Nanobody mutants against a DUF2283 domain-containing protein

The target is a DUF2283 domain-containing protein from the Microgenomates group.

Target sequence: MARVKYRYDQEDDVLMVFLGKGKIDDAQQSGNIISHLSAKGELLLLEILNASKFLKETSEVFPKEVKQQALAS

Starting nanobody, numbered sequentially along the chain: EVQLVESGGGLVQPGGSLRLSCAASDYINIIIKMGWYRQAPGKGREFVAAISLSGSTRYADSVKGRFTISRDNSKNTVYLQMNSLRAEDTAVYYCAADNSGTYGFAYWGQGTQVTVSS

In silico complex, binder last:
Amino acid sequence: MARVKYRYDQEDDVLMVFLGKGKIDDAQQSGNIISHLSAKGELLLLEILNASKFLKETSEVFPKEVKQQALAS
Amino acid sequence: EVQLVESGGGLVQPGGSLRLSCAASDYINIIIKMGWYRQAPGKGREFVAAISLSGSTRYADSVKGRFTISRDNSKNTVYLQMNSLRAEDTAVYYCAADNSGTYGFAYWGQGTQVTVSS
């Protein structure tokens, strides 16, 4: 099973999702998510900006019952 | 392992400018944050500036408006543009890095001397 590494930066409110190793060569931003790529185009890191707000807004979209059912499966 | 190589220090008159550079040599781990610290003789090492991978910057109050940190991620290189230099900016300036294999600034360069004197 692949182990996804996470790091939360409280100062900047950024959640980092480490998907690979290597040198960042390129970055692409879509909304509050920055995708960092290697020179070969491999996705190495996702930065989720305003992470606390992002998680709150995601929670507010889903009813409690739906979230609880998804977490139980 | 991370090796940090600083350059750009020197002697400058008050009001002058210098640009520091620091290249990191790690192609295994992602360099998350890079920054600059400084140490004047007989004093502790003090924070100057830092920049995140996404470009978010932080500055010590003593340098805001005079120093600008920037970063070229494709070169793993951080820069410090120092303008309006004052005598109190005289110090050894150290590059520091926080990579994906550590928490906090765990890697340090050898330092480069900046001297502001008339």
């Amino acid at each position: 099973m692949a182990r996804v590494k996470y790091r939360y930066d409280q100062e900047d409110d950024v959640l980092m999702v480490f998907l690979g190793k290597g040198k960042i060569d390129d970055a692409q931003q879509s909304g509050n998510i920055i995708s960092h790529l290697s020179a070969k185009g491999e996705l190495l890191l996702l930065e989720i900006l305003n992470a606390s707000k992002f998680l709150k807004e995601t929670s507010e979209v889903f009813p409690k019952e739906v979230k609880q059912q998804a977490l139980a499966s | 392992e991370v090796q940090l190589v600083e350059s750009g220090g020197g002697l400058v008159q008050p009001g002058g400018s210098l640009r520091l550079s620091c290249a990191a040599s790690d192609y295994i781990n992602i360099i998350i944050k890079m920054g600059w610290y400084r140490q004047a003789p007989g004093k502790g090492r003090e924070f100057v500036a830092a920049i995140s991978l996404s470009g978010s910057t932080r500055y010590a109050d003593s340098v805001k408006g005079r120093f600008t940190i920037s970063r070229d991620n494709s070169k793993n290189t951080v820069y410090l543009q120092m303008n309006s230099l004052r005598a109190e900016d005289t110090a050894v300036y150290y590059c520091a890095a926080d990579n994906s294999g550590t928490y906090g600034f765990a890697y340090w360069g050898q330092g480069t001397q900046v001297t502001v004197s008339s």

All structures and outcomes here come from computer prediction, and none is measured in the laboratory.

1. Problem: What does S54->A + S56->Y + D98->E do to the starting binder? In CDR2, S54 grazes target I34 and E47, and S56 hydrogen-bonds to target D12. In CDR3, D98 forms a salt bridge with target R7. Solution: The mutant is predicted to stabilize the complex and becomes the current lead. Y56 lies against target D12 and V14, and E98 keeps the bridge, though binder K33 loses its bridge to D12. The ring may cover nonpolar surface that serine cannot, but the mutations share the credit.

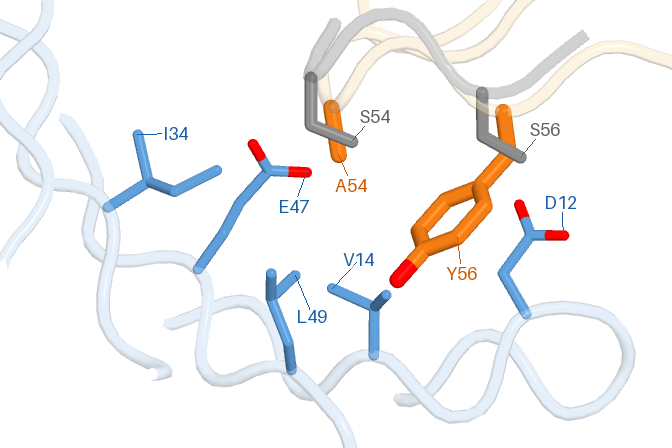
S56->Y and S54->A near target D12, V14, I34, E47 and L49, with old side chains gray, new ones orange and target residues blue. The close-ups each come from a single predicted structure, whose polar contacts are dashed; the text goes by what most predictions agree on, which may be fewer bonds.

2. Problem: How does N29->K + A54->S + N99->S fare? N29 (CDR1) brushes target K21, A54 lightly meets target I34, E47 and L49, and N99 (CDR3) grazes target R7. Solution: It is expected to hurt, so the current lead stays. K29 finds no steady partner, while S54 hydrogen-bonds to E47 and the S99 backbone to R7. These contacts do not explain the loss.

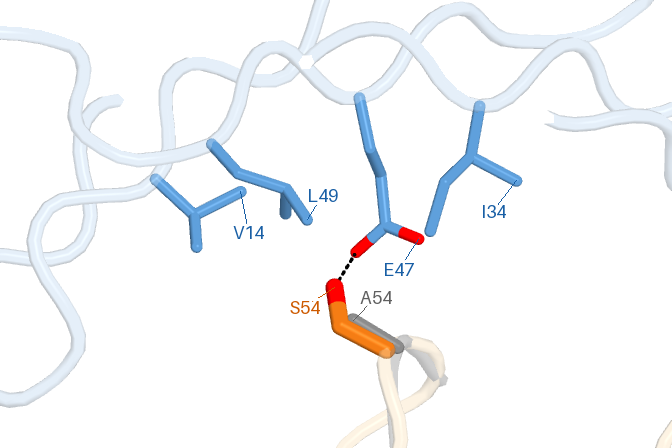
A54->S beside target V14, I34, E47 and L49.

3. Problem: What follows from K33->G + L53->F + G101->F? K33 (CDR1) forms salt bridges with target D9 and E11, L53 (CDR2) rests on target I24, H36 and E47, and G101 (CDR3) skims target K5 and R7. Solution: Strong destabilization is predicted, and the mutant is dropped. No reliable binding arrangement emerges. The added rings may crowd the interface, and glycine may loosen CDR1.

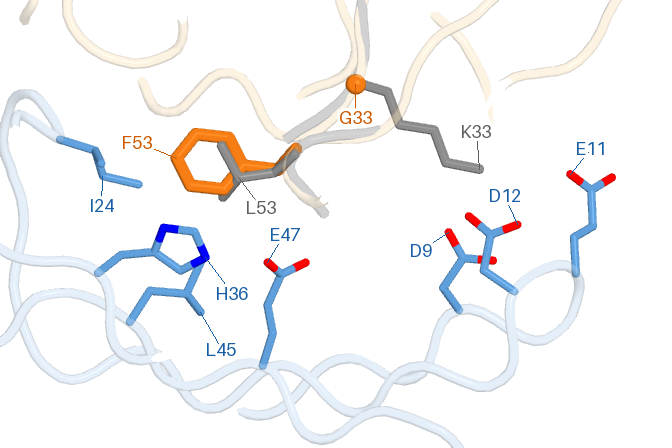
L53->F and K33->G overlaid on the current lead's pose, near target D9, E11, I24, H36 and E47.

4. Problem: What is the effect of Y27->W + E98->Q + T102->Q? Y27 (CDR1) leans on target K23, E98 pairs with target R7, and T102 (CDR3) makes a backbone hydrogen bond to R7. Solution: This set is predicted to destabilize the complex and is set aside. Q102 keeps the backbone bond, but W27 and Q98 make only faint contact, and binder R58 loses bonds to target E11 and D12. Removing the negative charge opposite R7 plausibly contributes.

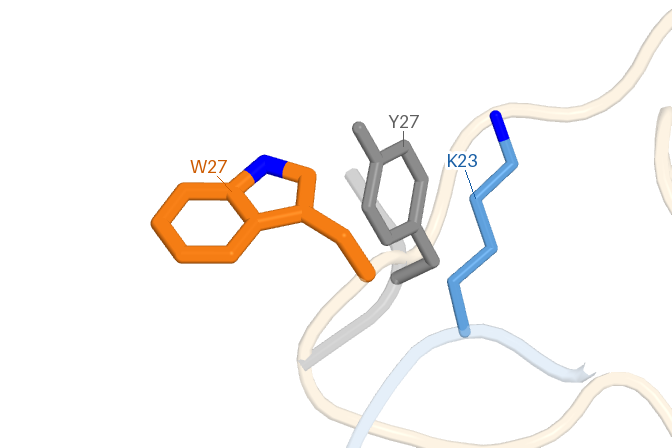
Y27->W beside target K23.

5. Problem: How does Y56->H + Y103->H compare with the current lead? Y56 covers target D12 and V14, and Y103 (CDR3) lies along target R7. Solution: The pair is expected to hurt and is not kept. H56 retains D12 but loses V14, H103 hardly reaches R7, and binder R58 loses its hydrogen bond to the target E11 backbone. The smaller, more polar rings probably bury less surface.

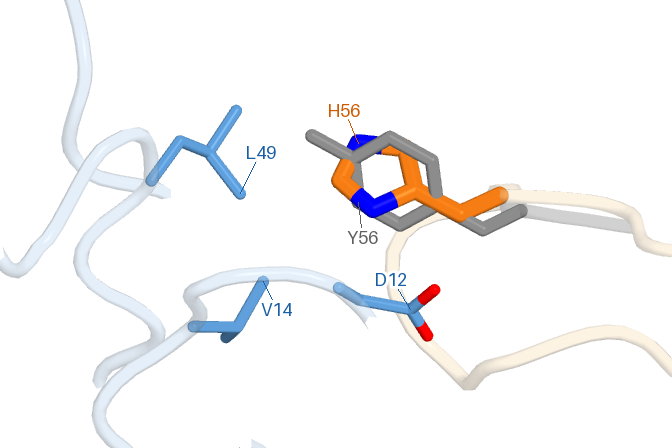
Y56->H near target D12, V14 and L49.

6. Problem: What happens with I28->S + L53->I? I28 (CDR1) hydrogen-bonds to target G22, backbone to backbone, and L53 sits against target I24, H36 and E47. Solution: Little change is predicted, and the current lead stands. S28 loses the backbone bond, while I53 settles on target H36 and L45. That bond seems dispensable, and isoleucine appears to supply comparable nonpolar packing.

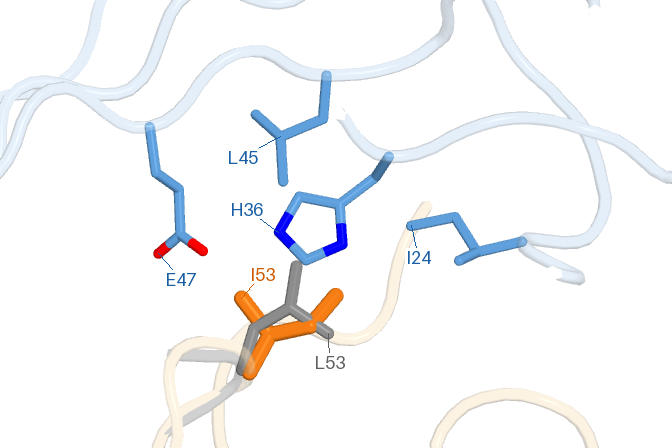
L53->I among target I24, H36, L45 and E47.

7. Problem: What does I32->L + N99->D bring? I32 (CDR1) presses against target R7, M16 and F18, while N99 only brushes R7. Solution: It is expected to help, and this mutant becomes the current lead. L32 keeps the same partners and D99 makes a backbone hydrogen bond to R7, although binder I30 loses touch with F18. S99 also made that bond in a weaker mutant, so leucine's shape or the added negative charge near R7 may matter more.

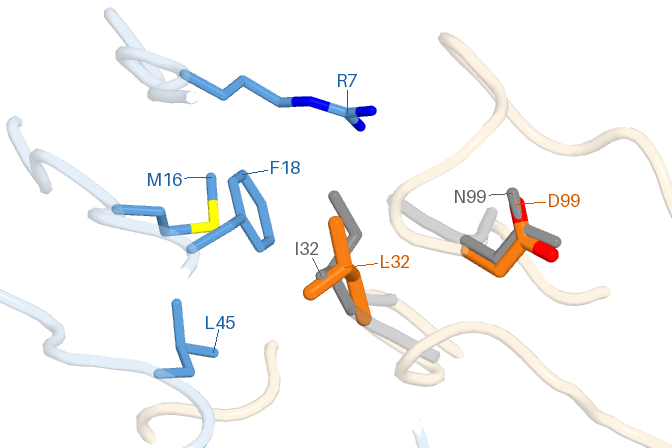
I32->L and N99->D near target R7, M16, F18 and L45.

8. Problem: Where does I28->T + L32->V + Y56->S lead? I28 bonds to the target G22 backbone, L32 contacts target R7, M16 and F18, and Y56 covers target D12 and V14. Solution: The mutant is predicted to destabilize the complex sharply and is discarded. T28 keeps its bond, but V32 no longer reaches R7, and S56 merely grazes D12. Shrinking these side chains likely leaves the interface underfilled.

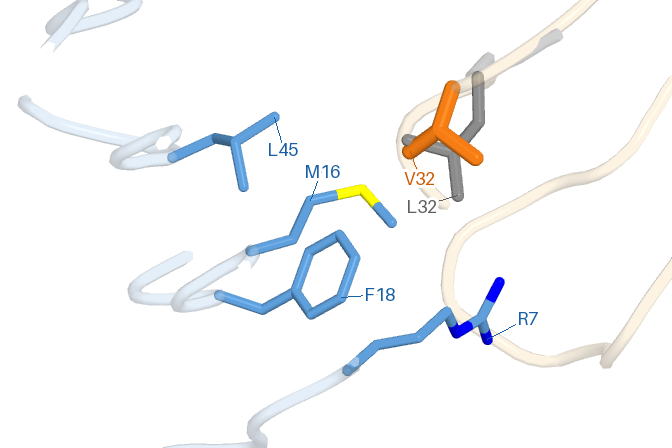
L32->V beside target R7, M16, F18 and L45.

9. Problem: What comes of I28->L + R58->K? I28 holds the target G22 backbone, and R58 (CDR2) lies against target E11 in a salt bridge. Solution: Predicted stability is about the same, so the current lead remains. L28 has no lasting contact, while K58 preserves the bridge. Either positive side chain seems able to serve this acidic loop.

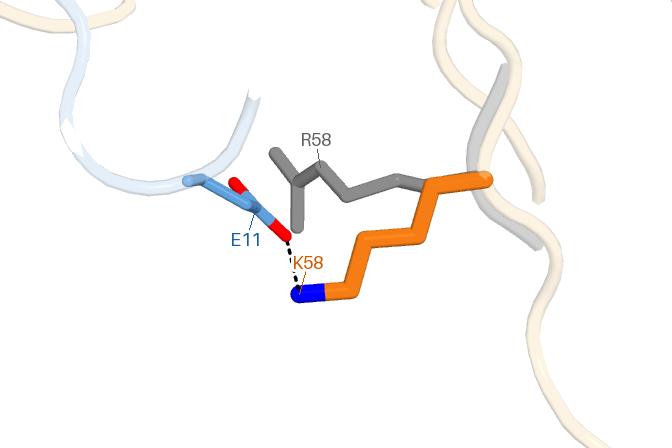
R58->K opposite target E11.

10. Problem: How does the complex respond to L32->Q + L53->R + D99->E? L32 meets target R7, M16 and F18, L53 meets target I24, H36 and E47, and D99 has a backbone bond to R7. Solution: The mutations are expected to hurt badly and are not carried forward. The binder cannot be placed with confidence. Polar and charged groups are probably poor substitutes for leucines that cover largely nonpolar surface.

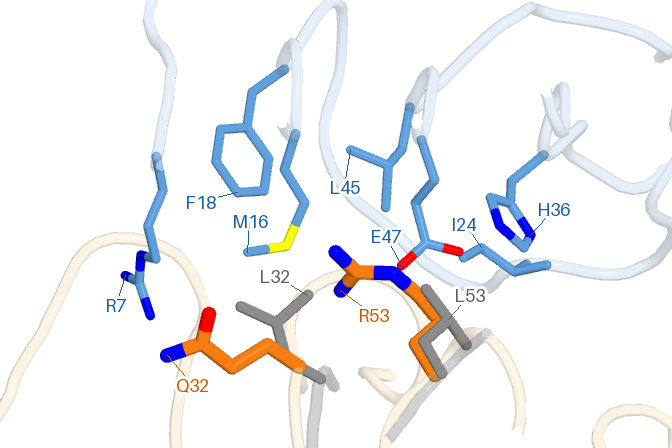
L53->R and L32->Q overlaid on the current lead's pose, near target M16, F18, I24, H36 and E47.

11. Problem: What results from Y56->F + S100->N? Y56 rests on target D12 and V14. S100 (CDR3) touches target F18 and makes a backbone bond to target R7. Solution: The prediction is essentially unchanged, as is the current lead. F56 and N100 keep those contacts, though binder I28 loses its bond to target G22. The ring at 56 appears to matter more than its hydroxyl.

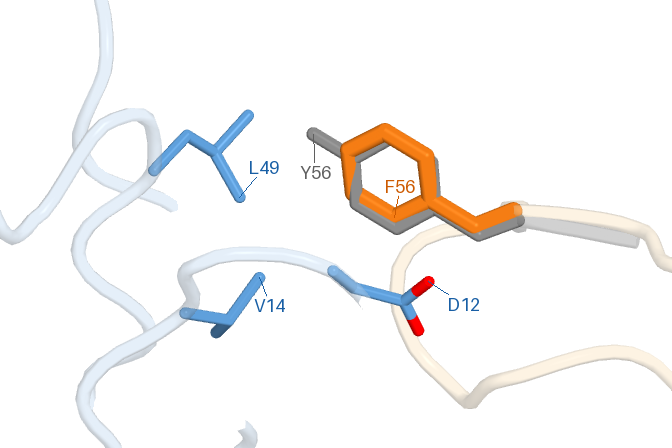
Y56->F near target D12, V14 and L49.

12. Problem: What does K33->T + A54->K + Y56->H do? K33 pairs with target D9, A54 skims target I34, E47 and L49, and Y56 covers target D12 and V14. Solution: A large destabilization is predicted, and the current lead is retained. T33 has no steady contact, H56 hydrogen-bonds to D12 but leaves V14, and K54 stretches over D12, V14 and L49. Lysine may be a poor replacement for a ring on that partly nonpolar patch.

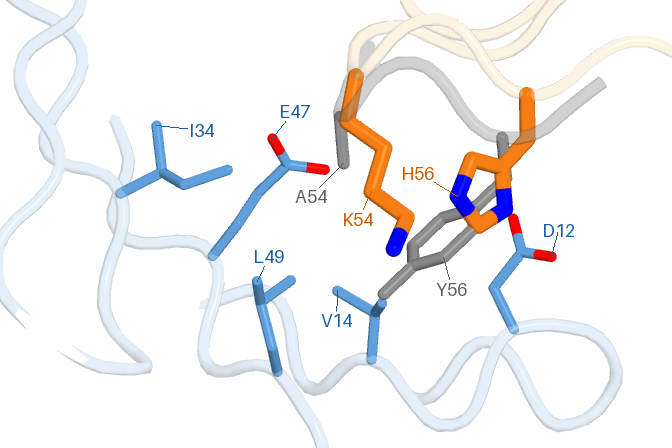
A54->K and Y56->H near target D12, V14, I34, E47 and L49.

13. Problem: How does K33->N + Y56->D + R58->S turn out? K33 and R58 form salt bridges with target D9 and E11, respectively, and Y56 lies on target D12 and V14. Solution: It is expected to hurt severely and is dropped. No trustworthy placement is found. Removing positive charges while adding an aspartate probably makes the binder repel the target's acidic loop.

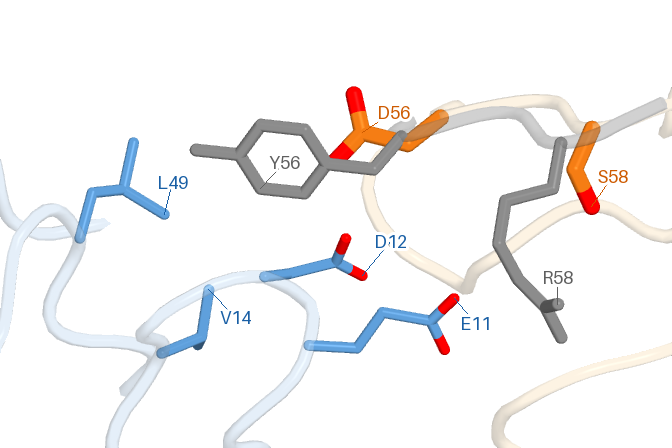
Y56->D and R58->S near target E11, D12, V14 and L49.

14. Problem: What is the outcome of Y56->S + G101->L + Y103->W? Y56 contacts target D12 and V14, G101 grazes target R7, and Y103 rests against R7. Solution: The complex is predicted to be much less stable, so the current lead holds. S56 hydrogen-bonds to D12 but gives up V14, L101 and W103 gain no new partners, and binder L53 slips off target I24. Losing the ring at 56 is again a plausible cause.

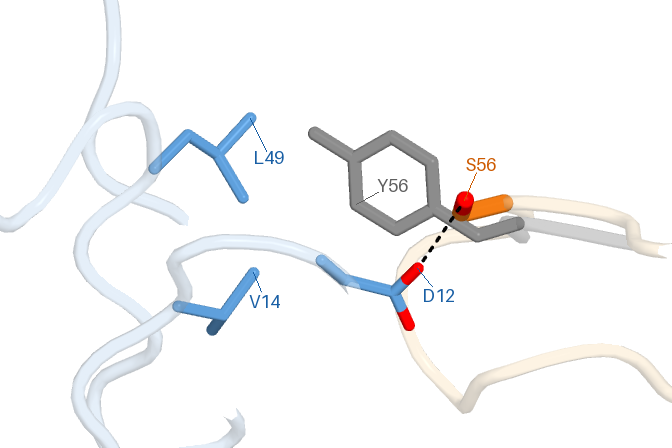
Y56->S near target D12, V14 and L49.

15. Problem: What changes with N29->K + I30->F + K33->H, all in CDR1? N29 brushes target K21 and G22, I30 nestles against target I24, L44 and L45, and K33 bridges to target D9. Solution: This combination is predicted to stabilize the complex and becomes the current lead. F30 contacts target F18, I24 and L44, while binder L32 lets go of F18. K29 has no steady partner, and H33 only grazes D9 and target D12, so the old bridge is not essential. The larger ring may fill the hydrophobic patch better, though no mutant tests it alone.

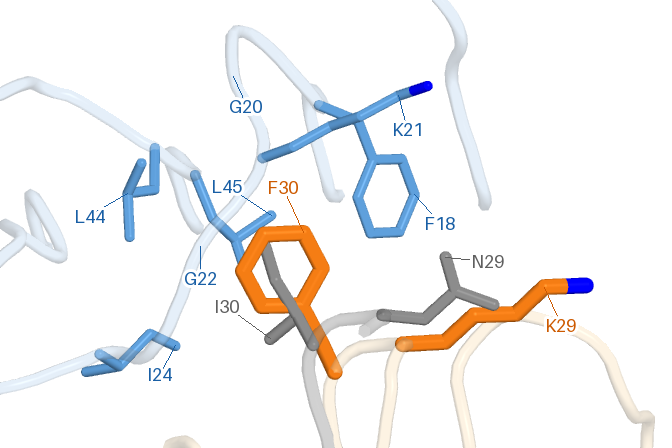
I30->F and N29->K near target F18, K21, G22, I24, L44 and L45.

16. Problem: How does Y27->Q + L32->I + R58->T perform? Y27 leans on target K23, L32 on target R7 and M16, and R58 forms salt bridges with target E11 and D12. Solution: It is expected to hurt considerably and is not adopted. Q27 loses steady contact, I32 trades R7 for target F18, and T58 scarcely reaches E11. The missing charge pairing and lost K23 packing are likely contributors.

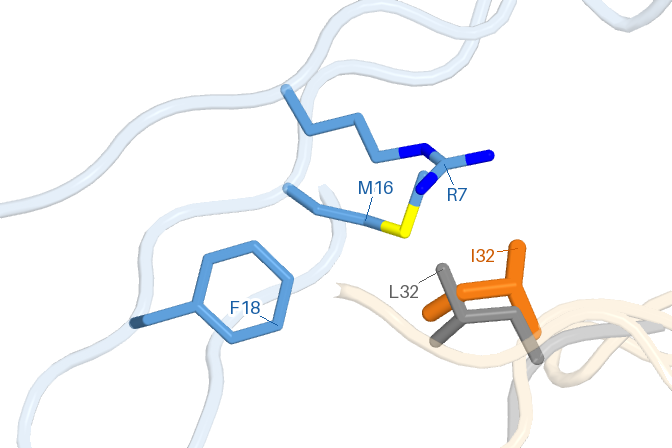
L32->I beside target R7, M16 and F18.

17. Problem: What follows S52->V + T102->P + Y103->F? S52 (CDR2) lightly touches target D12, T102 has a backbone bond to target R7, and Y103 lies along R7. Solution: Marked destabilization is predicted, leaving the current lead in place. The binder's position is too uncertain to read contacts. Proline lacks a backbone NH and restricts the chain, so it may disrupt CDR3's hold on R7.

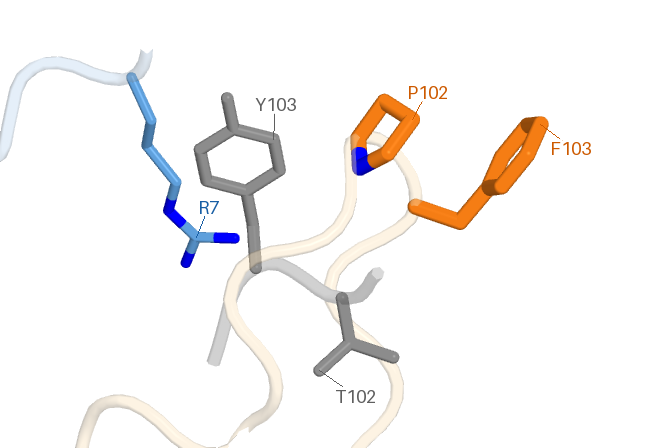
T102->P and Y103->F overlaid on the current lead's pose, beside target R7.

18. Problem: What does F30->Y + A54->Y + R58->F produce? F30 sits against target F18, I24 and L44, the A54 backbone hydrogen-bonds to target E47, and R58 pairs with target E11 and D12. Solution: The set is expected to hurt greatly and is discarded. No dependable bound arrangement appears. A buried hydroxyl at 30, crowding at 54 or the lost charge at 58 could each be responsible.

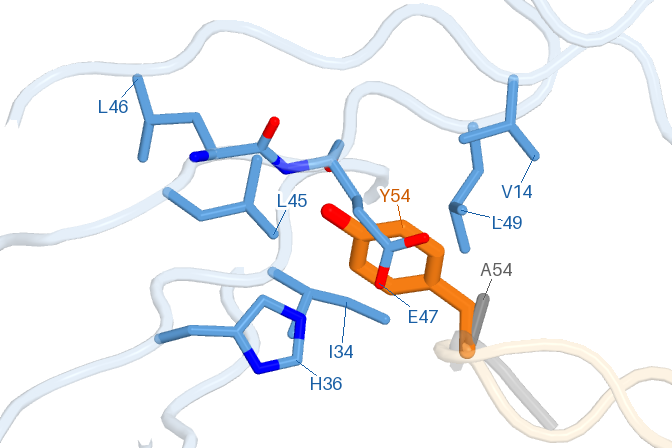
A54->Y overlaid on the current lead's pose, near target V14, I34, H36, E47 and L49.

The best design overall is mutant 15, which combines N29->K + I30->F + I32->L + K33->H + S54->A + S56->Y + D98->E + N99->D. It is predicted to form a far more stable complex than the starting nanobody, with moderate confidence in the modelled interface.

Final sequence: EVQLVESGGGLVQPGGSLRLSCAASDYIKFILHMGWYRQAPGKGREFVAAISLAGYTRYADSVKGRFTISRDNSKNTVYLQMNSLRAEDTAVYYCAAEDSGTYGFAYWGQGTQVTVSS

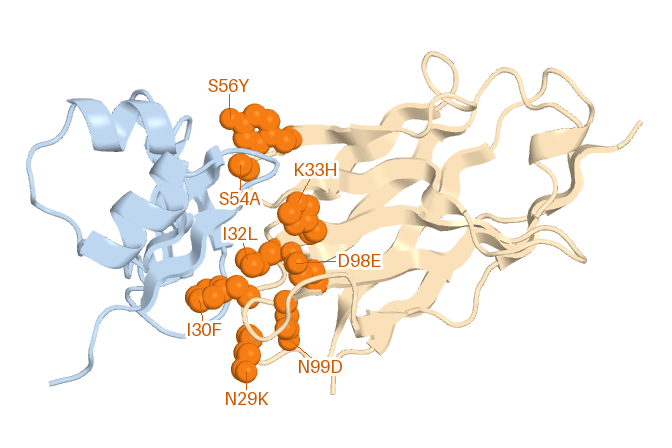
The whole final complex, with the target pale blue, the binder pale orange and side chains that differ from the start as orange spheres.

Because mutations came in groups, preferences at single positions are inferences. The predictions favor nonpolar packing on the target's strands: phenylalanine at binder position 30 against F18, I24 and L44, leucine at 32 against M16 and R7, and leucine or isoleucine at 53 against H36. They also favor tyrosine or phenylalanine at 56 over target D12 and V14, alanine at 54, and tyrosine at 27 against target K23.

Around that core, they favor complementary charge: arginine or lysine at binder position 58 facing target E11, and acidic residues at 98 and 99 near target R7. R7 is also held by CDR3 backbone hydrogen bonds and binder Y103. Binder position 28 appears tolerant. The predictions argue against polar replacements at 32 and 53, bulk at 54, small or acidic residues at 56, loss of charge at 58 or 98, and proline at 102.